# Changing a nanobody one residue at a time

The target is the phosphopantetheine attachment site from Eubacteriales.

Target sequence: MEKQSIIDILTDVKDGIDYENEKNLIDDELLDSFDVVAIVGELDETFDIEITMDDMIPENFNSVDAICALVQKLQEA

Starting nanobody, numbered sequentially along its chain: QGQLVESGGGLVQPGGSLRLSCADAGSSRLIIFIGWYRQAPGKERELVARILVFDTLEYADFVKGRFTISRDNAKSTLYLQMNSLKPEDTAMYYCAKLVKIGRLGTEEYWGQGTRVTVSA

This is the structural model for those sequences.
């Protein structure tokens, strides 16, 4: 399931966050800019997608559900 | 990938203002940061200001509200508005970006610089 794979990627980059329940990963600064870049690299490779500057908005990264939606959107492109 | 061309430097009096521009002919690739650095004669290159992902802004302590960094994504142009200029701001000003290449790779790009001279 894509959601668990995404949680695994997030945890590998930064442990200690309740990813299943957190809704403000970016807005509460739980992930810094370099954490997100590492996450993006893992997402691009794992799901064979290309996250670009236009995708880099907090709405897309504030929760696991938002990240899943972004990945799915990019896979359909 | 991503030629950076600075402009807007010049000679100004103390208290004056300049607006630096950096044209980025780059792609929509993920920019980790893009910003302005400066180097005065005999000194090391130092950060002035940069923009990170999610538009997070970082300013060097010496800027303290005098300079404002901004970016116009539609024009692929980075700006530095420099107000209340002091002789100590005299330096070569460079635009630079760090770009993500693949999963964990990065590549650093620098412009040729634009000279700012602040003298009485």
């Amino acid at each position: 399931m894509e959601k668990q794979s995404i949680i695994d990627i997030l945890t590998d980059v930064k442990d200690g966050i309740d990813y299943e329940n957190e809704k403000n990963l970016i807005d509460d600064e739980l992930l810094d800019s370099f954490d997100v870049v590492a996450i993006v690299g893992e997402l691009d490779e794992t799901f064979d997608i290309e996250i670009t500057m236009d995708d880099m908005i907090p709405e897309n990264f504030n929760s696991v559900d938002a990240i899943c939606a972004l990945v799915q959107k990019l896979q359909e492109a | 990938q991503g030629q950076l061309v600075e402009s807007g430097g010049g000679l100004v009096q103390p208290g004056g203002s300049l607006r630096l521009s950096c044209a980025d002919a780059g792609s929509s690739r993920l920019i980790i940061f893009i910003g302005w650095y400066r180097q005065a004669p005999g000194k090391e290159r130092e950060l002035v200001a940069r923009i990170l992902v999610f538009d997070t802004l970082e300013y060097a302590d010496f800027v303290k509200g005098r300079f404002t960094i901004s970016r116009d994504n539609a024009k692929s142009t980075l700006y530095l508005q420099m107000n209340s200029l002091k002789p100590e701001d005299t330096a070569m000003y460079y635009c630079a970006k760090l770009v993500k290449i693949g999963r964990l790779g990065t590549e650093e790009y620098w412009g040729q610089g634009t000279r700012v001279t602040v003298s009485a």

All structures and outcomes here come from computation, not from experiment.

## Design 1: Arg103Ser

Binder Arg103, in CDR3, rests against target Glu45. True or false: Arg103Ser is predicted to cost some binding.

False; predicted binding is retained, and the starting nanobody remains the incumbent, the best design so far. Serine still meets Glu45, so the positive charge seems dispensable here.

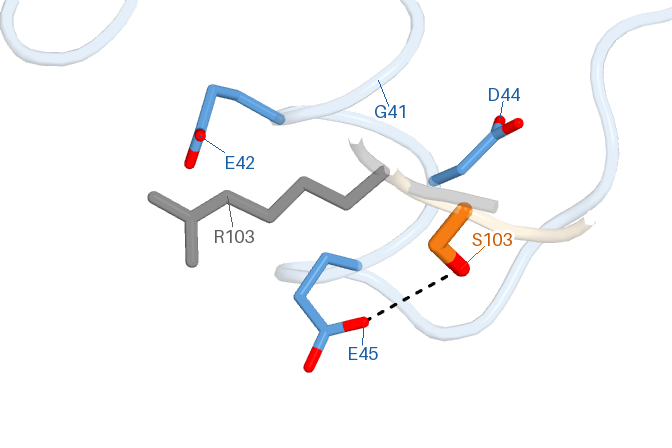
Arg103Ser, with the old side chain gray, the new one orange, and target Gly41, Glu42, Asp44 and Glu45 blue. Throughout, dashed lines are the polar contacts of just the one model drawn; the discussion ignores those that don't recur across predictions.

## Design 2: Leu30Ser

In CDR1, binder Leu30 lies against target Met56. Does Leu30Ser improve predicted binding, or is it a liability?

It is a liability and is dropped. Serine loses Met56 and only grazes target Met53, probably being too small and polar to cover these hydrophobic side chains.

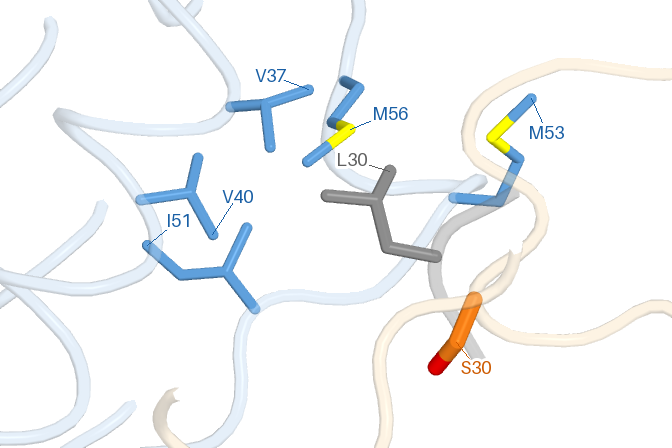
Leu30Ser beside target Ile51, Met53 and Met56.

## Design 3: Phe54Val

Binder Phe54, in CDR2, nestles among target Ile26, Val36, Met56, Ile57, Pro58 and Phe61. Is the Phe54Val design expected to bind worse?

Yes, worse, so phenylalanine stays. Valine reaches only Ile26 and Ile57, apparently underfilling this hydrophobic pocket. A new backbone hydrogen bond from binder Val53 to target Ser33 does not compensate.

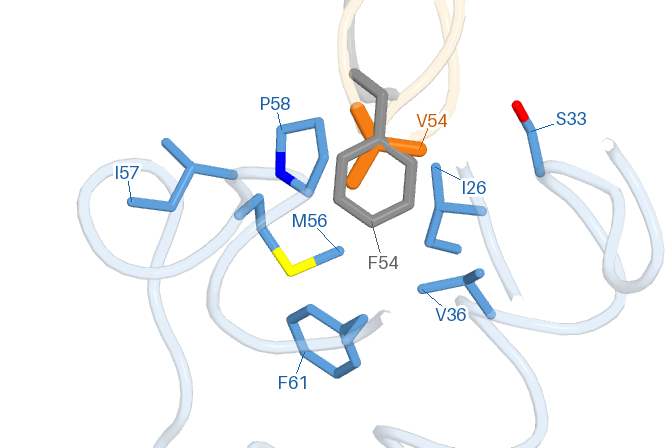
Phe54Val with target Ile26, Ser33, Val36, Met56, Ile57, Pro58 and Phe61.

## Design 4: Phe54Tyr

Phe54Tyr adds a hydroxyl to the binder's ring in that pocket. Should we expect binding to hold or shift?

It is predicted to fall sharply, and the incumbent stands. No reliable bound arrangement emerges, so contacts cannot explain the loss, but burying an unpaired hydroxyl among hydrophobic residues is a plausible cause.

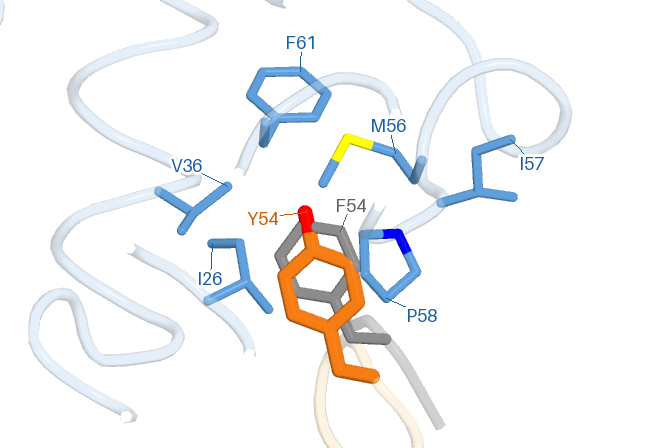
Phe54Tyr with target Ile26, Val36, Met56 and Phe61.

## Design 5: Lys100Leu

Binder Lys100, in CDR3, touches target Val40 and forms a salt bridge with target Asp44. Is it true that Lys100Leu leaves predicted binding unaffected?

Yes, essentially, and it is not adopted. Leucine only brushes Val40, while binder Arg29 picks up the Asp44 bridge and contacts target Glu50, which may offset the loss.

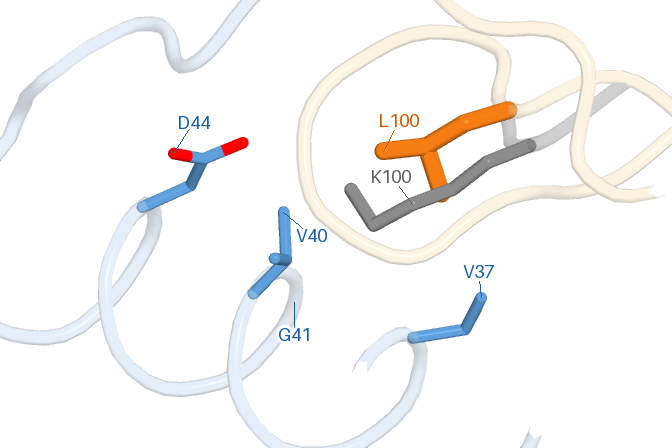
Lys100Leu near target Val37, Val40, Gly41 and Asp44.

## Design 6: Phe54Arg

Phe54Arg replaces the binder's ring in the pocket lined by target Val36 and Phe61. Which is predicted to bind more tightly, this design or the incumbent?

The incumbent, by a wide margin. The variant cannot be placed on the target with confidence; presumably a charged group is too costly to bury there.

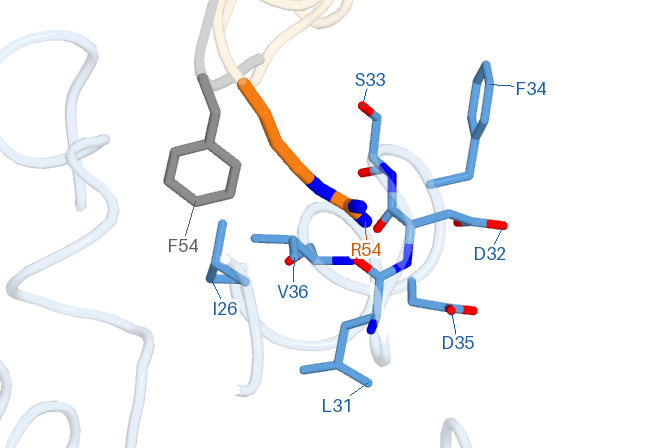
Phe54Arg laid onto the earlier design's pose, near target Ile26, Asp32, Ser33 and Asp35.

## Design 7: Arg29Gly

Binder Arg29, in CDR1, makes only glancing contact with target Met53. True or false: Arg29Gly weakens modelled binding.

False; it holds about level, and the incumbent stays. Glycine skims Met53 too, suggesting that the arginine side chain contributes little in this setting.

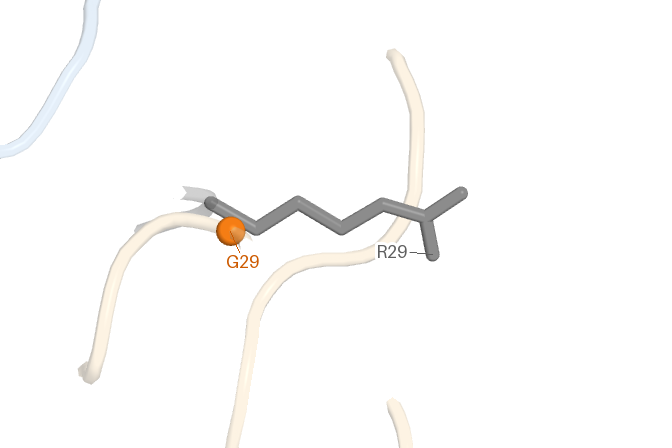
Arg29Gly, with no target residue close enough to draw.

## Design 8: Arg103Tyr

Arg103Tyr puts an aromatic ring where the binder's CDR3 meets target Glu45. Does it help or hurt computed binding?

Neither, so arginine remains. Tyrosine lies against target Gly41 and Glu45 and hydrogen-bonds to target Glu42, yet these added contacts bring no clear advantage.

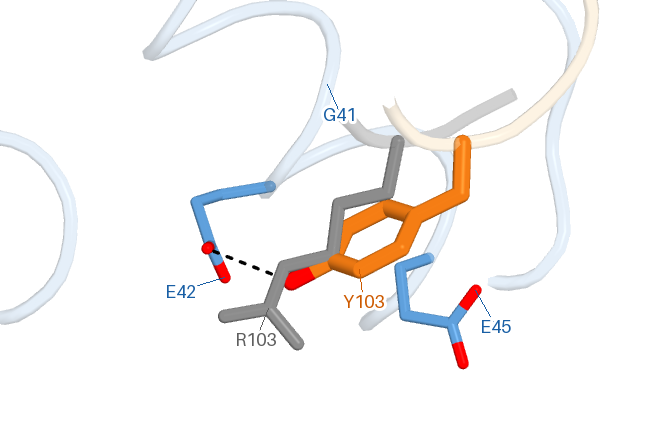
Arg103Tyr beside target Gly41, Glu42 and Glu45.

## Design 9: Phe54Trp

Phe54Trp enlarges the binder's ring next to target Ile26, Met56 and their pocket neighbors. Is this design predicted to bind worse?

Yes, far worse, and it is discarded. Its placement is uncertain, but tryptophan may be too bulky. With tyrosine also faring badly, aromatic character alone seems insufficient.

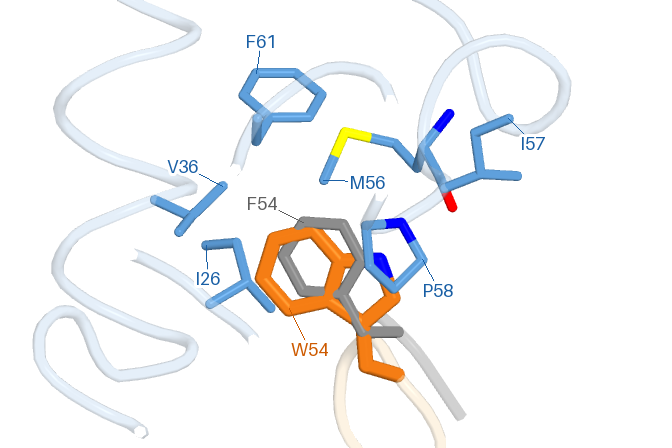
Phe54Trp with target Ile26, Val36, Met56 and Phe61.

## Design 10: Leu98Ser

Binder Leu98, in CDR3, has no consistent contact with the target. Should we expect Leu98Ser to leave binding intact or alter it?

Predicted binding stays intact, and the incumbent is kept. Serine does not engage the target either, which likely explains the indifference.

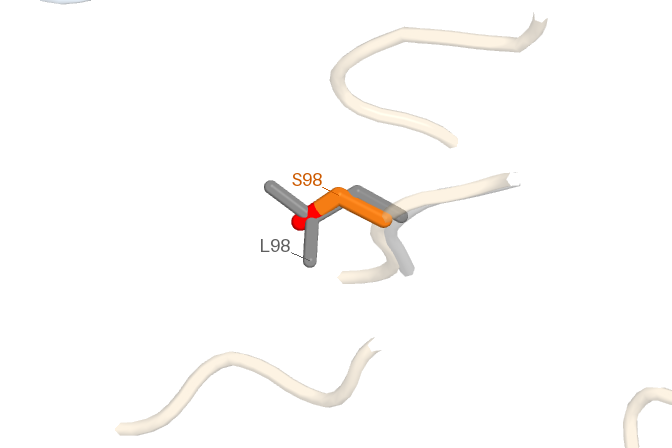
Leu98Ser, with no target residue near enough to show.

## Design 11: Val53Tyr

Binder Val53, in CDR2, sits against target Ser33 and Met56. Is it true that Val53Tyr makes no difference to predicted binding?

No, it drops steeply, and the change is rejected. There is no dependable model of the complex, though a broad, rigid ring may not fit where valine does.

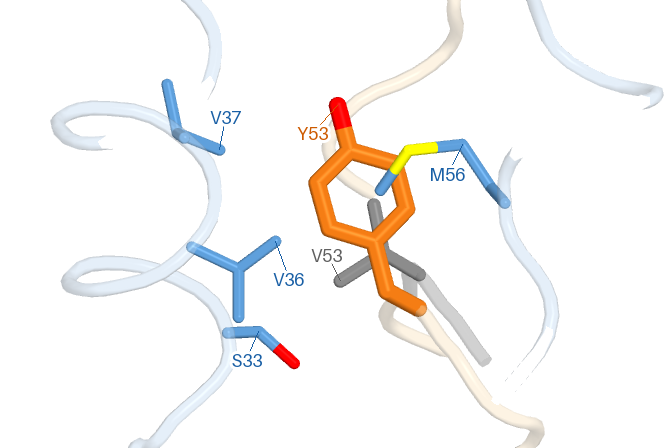
Val53Tyr with target Ser33, Val36, Val37 and Met56.

## Design 12: Leu30Ile

Leu30Ile moves the branch point of the CDR1 side chain touching target Met56. Does this design or the incumbent have the higher predicted affinity?

They look equivalent, so the incumbent stays. Isoleucine touches target Ile51, Thr52, Met53 and Met56, while binder Lys100 loses target Val40. Gain and loss may cancel.

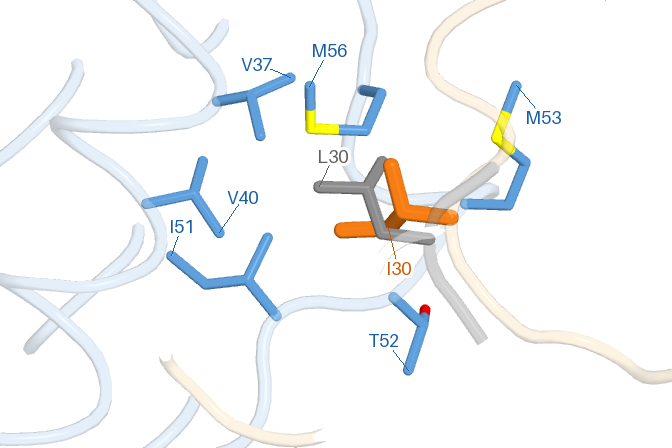
Leu30Ile with target Val40, Ile51, Thr52, Met53 and Met56.

## Design 13: Ser28Asp

Binder Ser28, in CDR1, shares a backbone-to-backbone hydrogen bond with target Met53. True or false: Ser28Asp is expected to sacrifice some binding.

False; predicted binding rises, making this the incumbent. Asp28 itself has no lasting target contact, but binder Arg29 now forms salt bridges with target Asp44 and Glu50. Binder Lys100 lets go of target Val40 and Asp44, and binder Arg103 of target Glu45. The benefit seems indirect, perhaps through a repositioned CDR1.

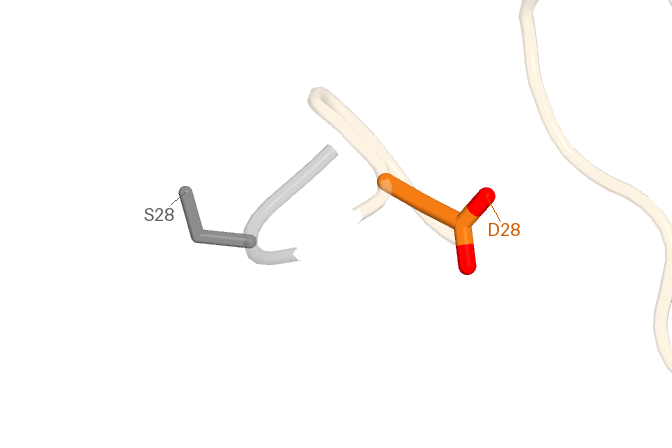
Ser28Asp, with the old binder laid onto the new pose and no target residue close enough to draw.

## Design 14: Val53Leu

Binder Val53 now touches target Ser33, Val37 and Met56. Is Val53Leu an asset or a liability for predicted binding?

An asset, and it is carried forward. Leucine contacts target Ser33, Val36 and Met56, with a backbone hydrogen bond to Ser33. Binder Arg103 regains target Glu45, while binder Arg50 loses target Phe34. Leucine probably fills the space better than valine, without tyrosine's bulk.

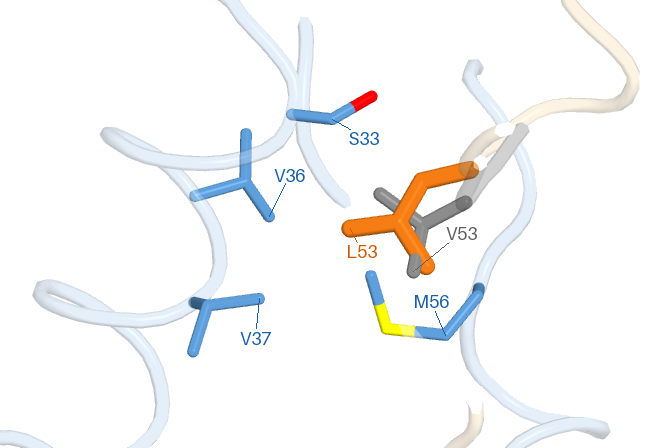
Val53Leu beside target Ser33, Val36, Val37 and Met56.

## Design 15: Leu53Lys

Leu53Lys places a charge where the binder's leucine meets target Ser33, Val36 and Met56. Is modelled binding going to be worse?

Yes, much worse, so leucine stays. No trustworthy pose results, but the likely problem is stripping water from lysine's charged tip in a mostly nonpolar spot.

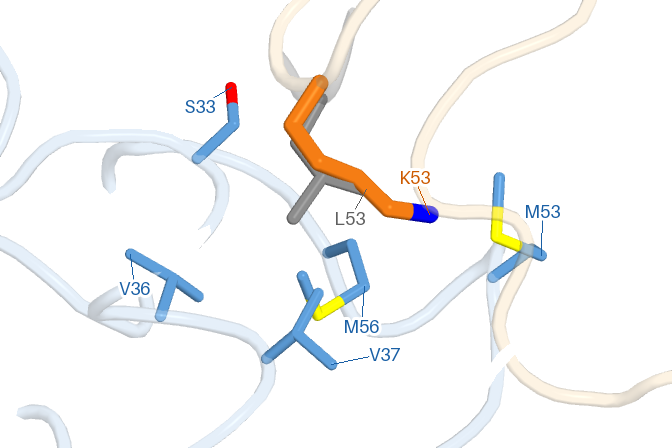
Leu53Lys with target Ser33, Val36, Met53 and Met56.

## Design 16: Leu104Phe

Binder Leu104, in CDR3, leans on target Gly41. Should we expect Leu104Phe to preserve binding or shift it?

Predicted binding shifts for the better, giving a new incumbent. The ring spans target Gly41, Glu42 and Glu45, plausibly lying in the space that glycine leaves on the helix. Meanwhile, binder Arg29 loses its packing against target Glu50 and a backbone hydrogen bond with target Met53.

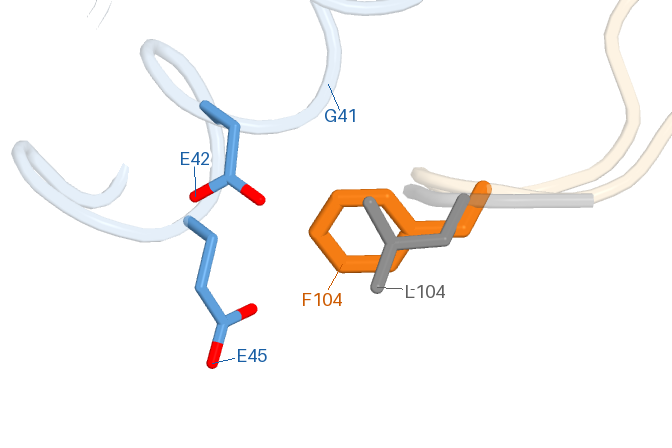
Leu104Phe beside target Gly41, Glu42 and Glu45.

## Design 17: Leu52Gly

Binder Leu52, in CDR2, presses against target Ser33. Is it true that Leu52Gly leaves computed binding as it is?

No, it drops, and leucine is kept. Glycine hardly reaches Ser33, although binder Phe33 now contacts that serine, and binder Ile32 loses target Phe34. Removing the side chain may both reduce packing and loosen the loop.

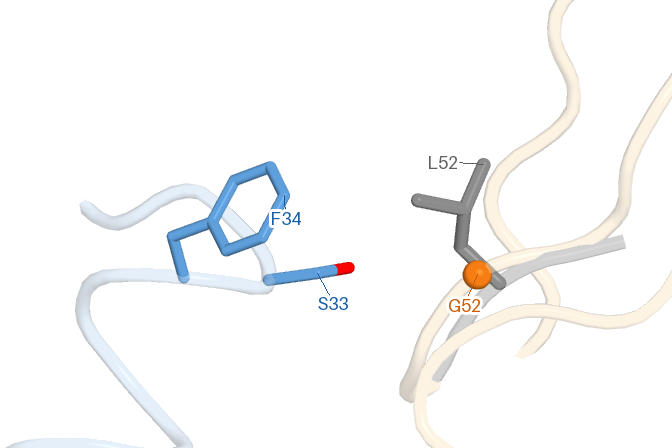
Leu52Gly near target Ser33 and Phe34.

## Design 18: Leu30Ile

Binder Leu30 now contacts target Met53 and Met56. Which is predicted to bind more tightly, the present incumbent or its Leu30Ile variant?

The variant, which becomes the incumbent. Isoleucine settles against target Thr52 and Met53, and binder Lys100 gains target Val37. The same change is neutral in design 12, so its value appears to depend on the changes adopted since, though none can be singled out.

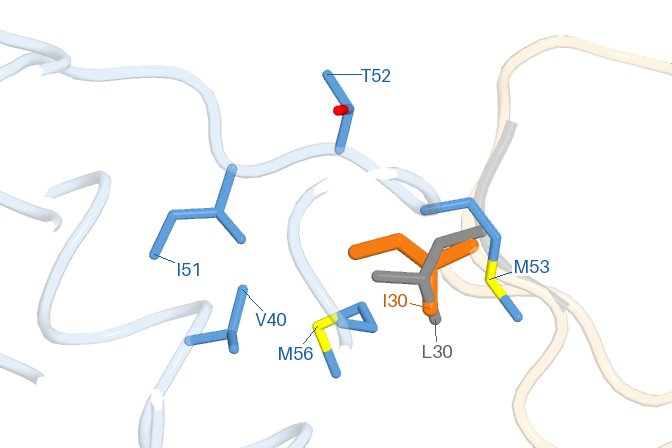
Leu30Ile beside target Ile51, Thr52, Met53 and Met56.

## What the predictions favor

Design 18 is the best overall. It carries Ser28Asp, Leu30Ile, Val53Leu and Leu104Phe, has a confidently modelled interface, and is predicted to bind far better than the starting nanobody.

Its sequence: QGQLVESGGGLVQPGGSLRLSCADAGSDRIIIFIGWYRQAPGKERELVARILLFDTLEYADFVKGRFTISRDNAKSTLYLQMNSLKPEDTAMYYCAKLVKIGRFGTEEYWGQGTRVTVSA

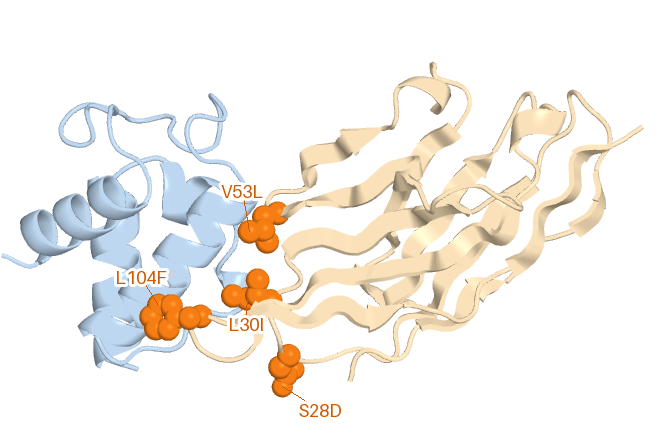
The whole final complex, with the target pale blue, the binder pale orange and side chains that differ from the start as orange spheres.

Above all, the predictions favor a closely fitted hydrophobic CDR2. Binder position 54 wants phenylalanine, in the pocket formed by target Ile26, Val36, Met56, Ile57, Pro58 and Phe61. Binder positions 52 and 53 do best with leucine, both meeting target Ser33.

Around this core, they favor a branched hydrophobic residue at binder position 30, near target Met53, and phenylalanine at 104, over target Gly41. Aspartate at binder position 28 seems to help indirectly. Binder Ile32 and Phe33 cover target Phe34 in the final model, though neither is varied.

Binder Lys100 and Arg103 end up in salt bridges, the former with target Asp44 and the latter with target Glu45 and Asp48, yet each is replaceable in the starting nanobody. Shape appears to matter more than these charge pairs. The predictions argue against positive charge or tyrosine at binder positions 53 and 54, tryptophan or valine at 54, serine at 30 and glycine at 52.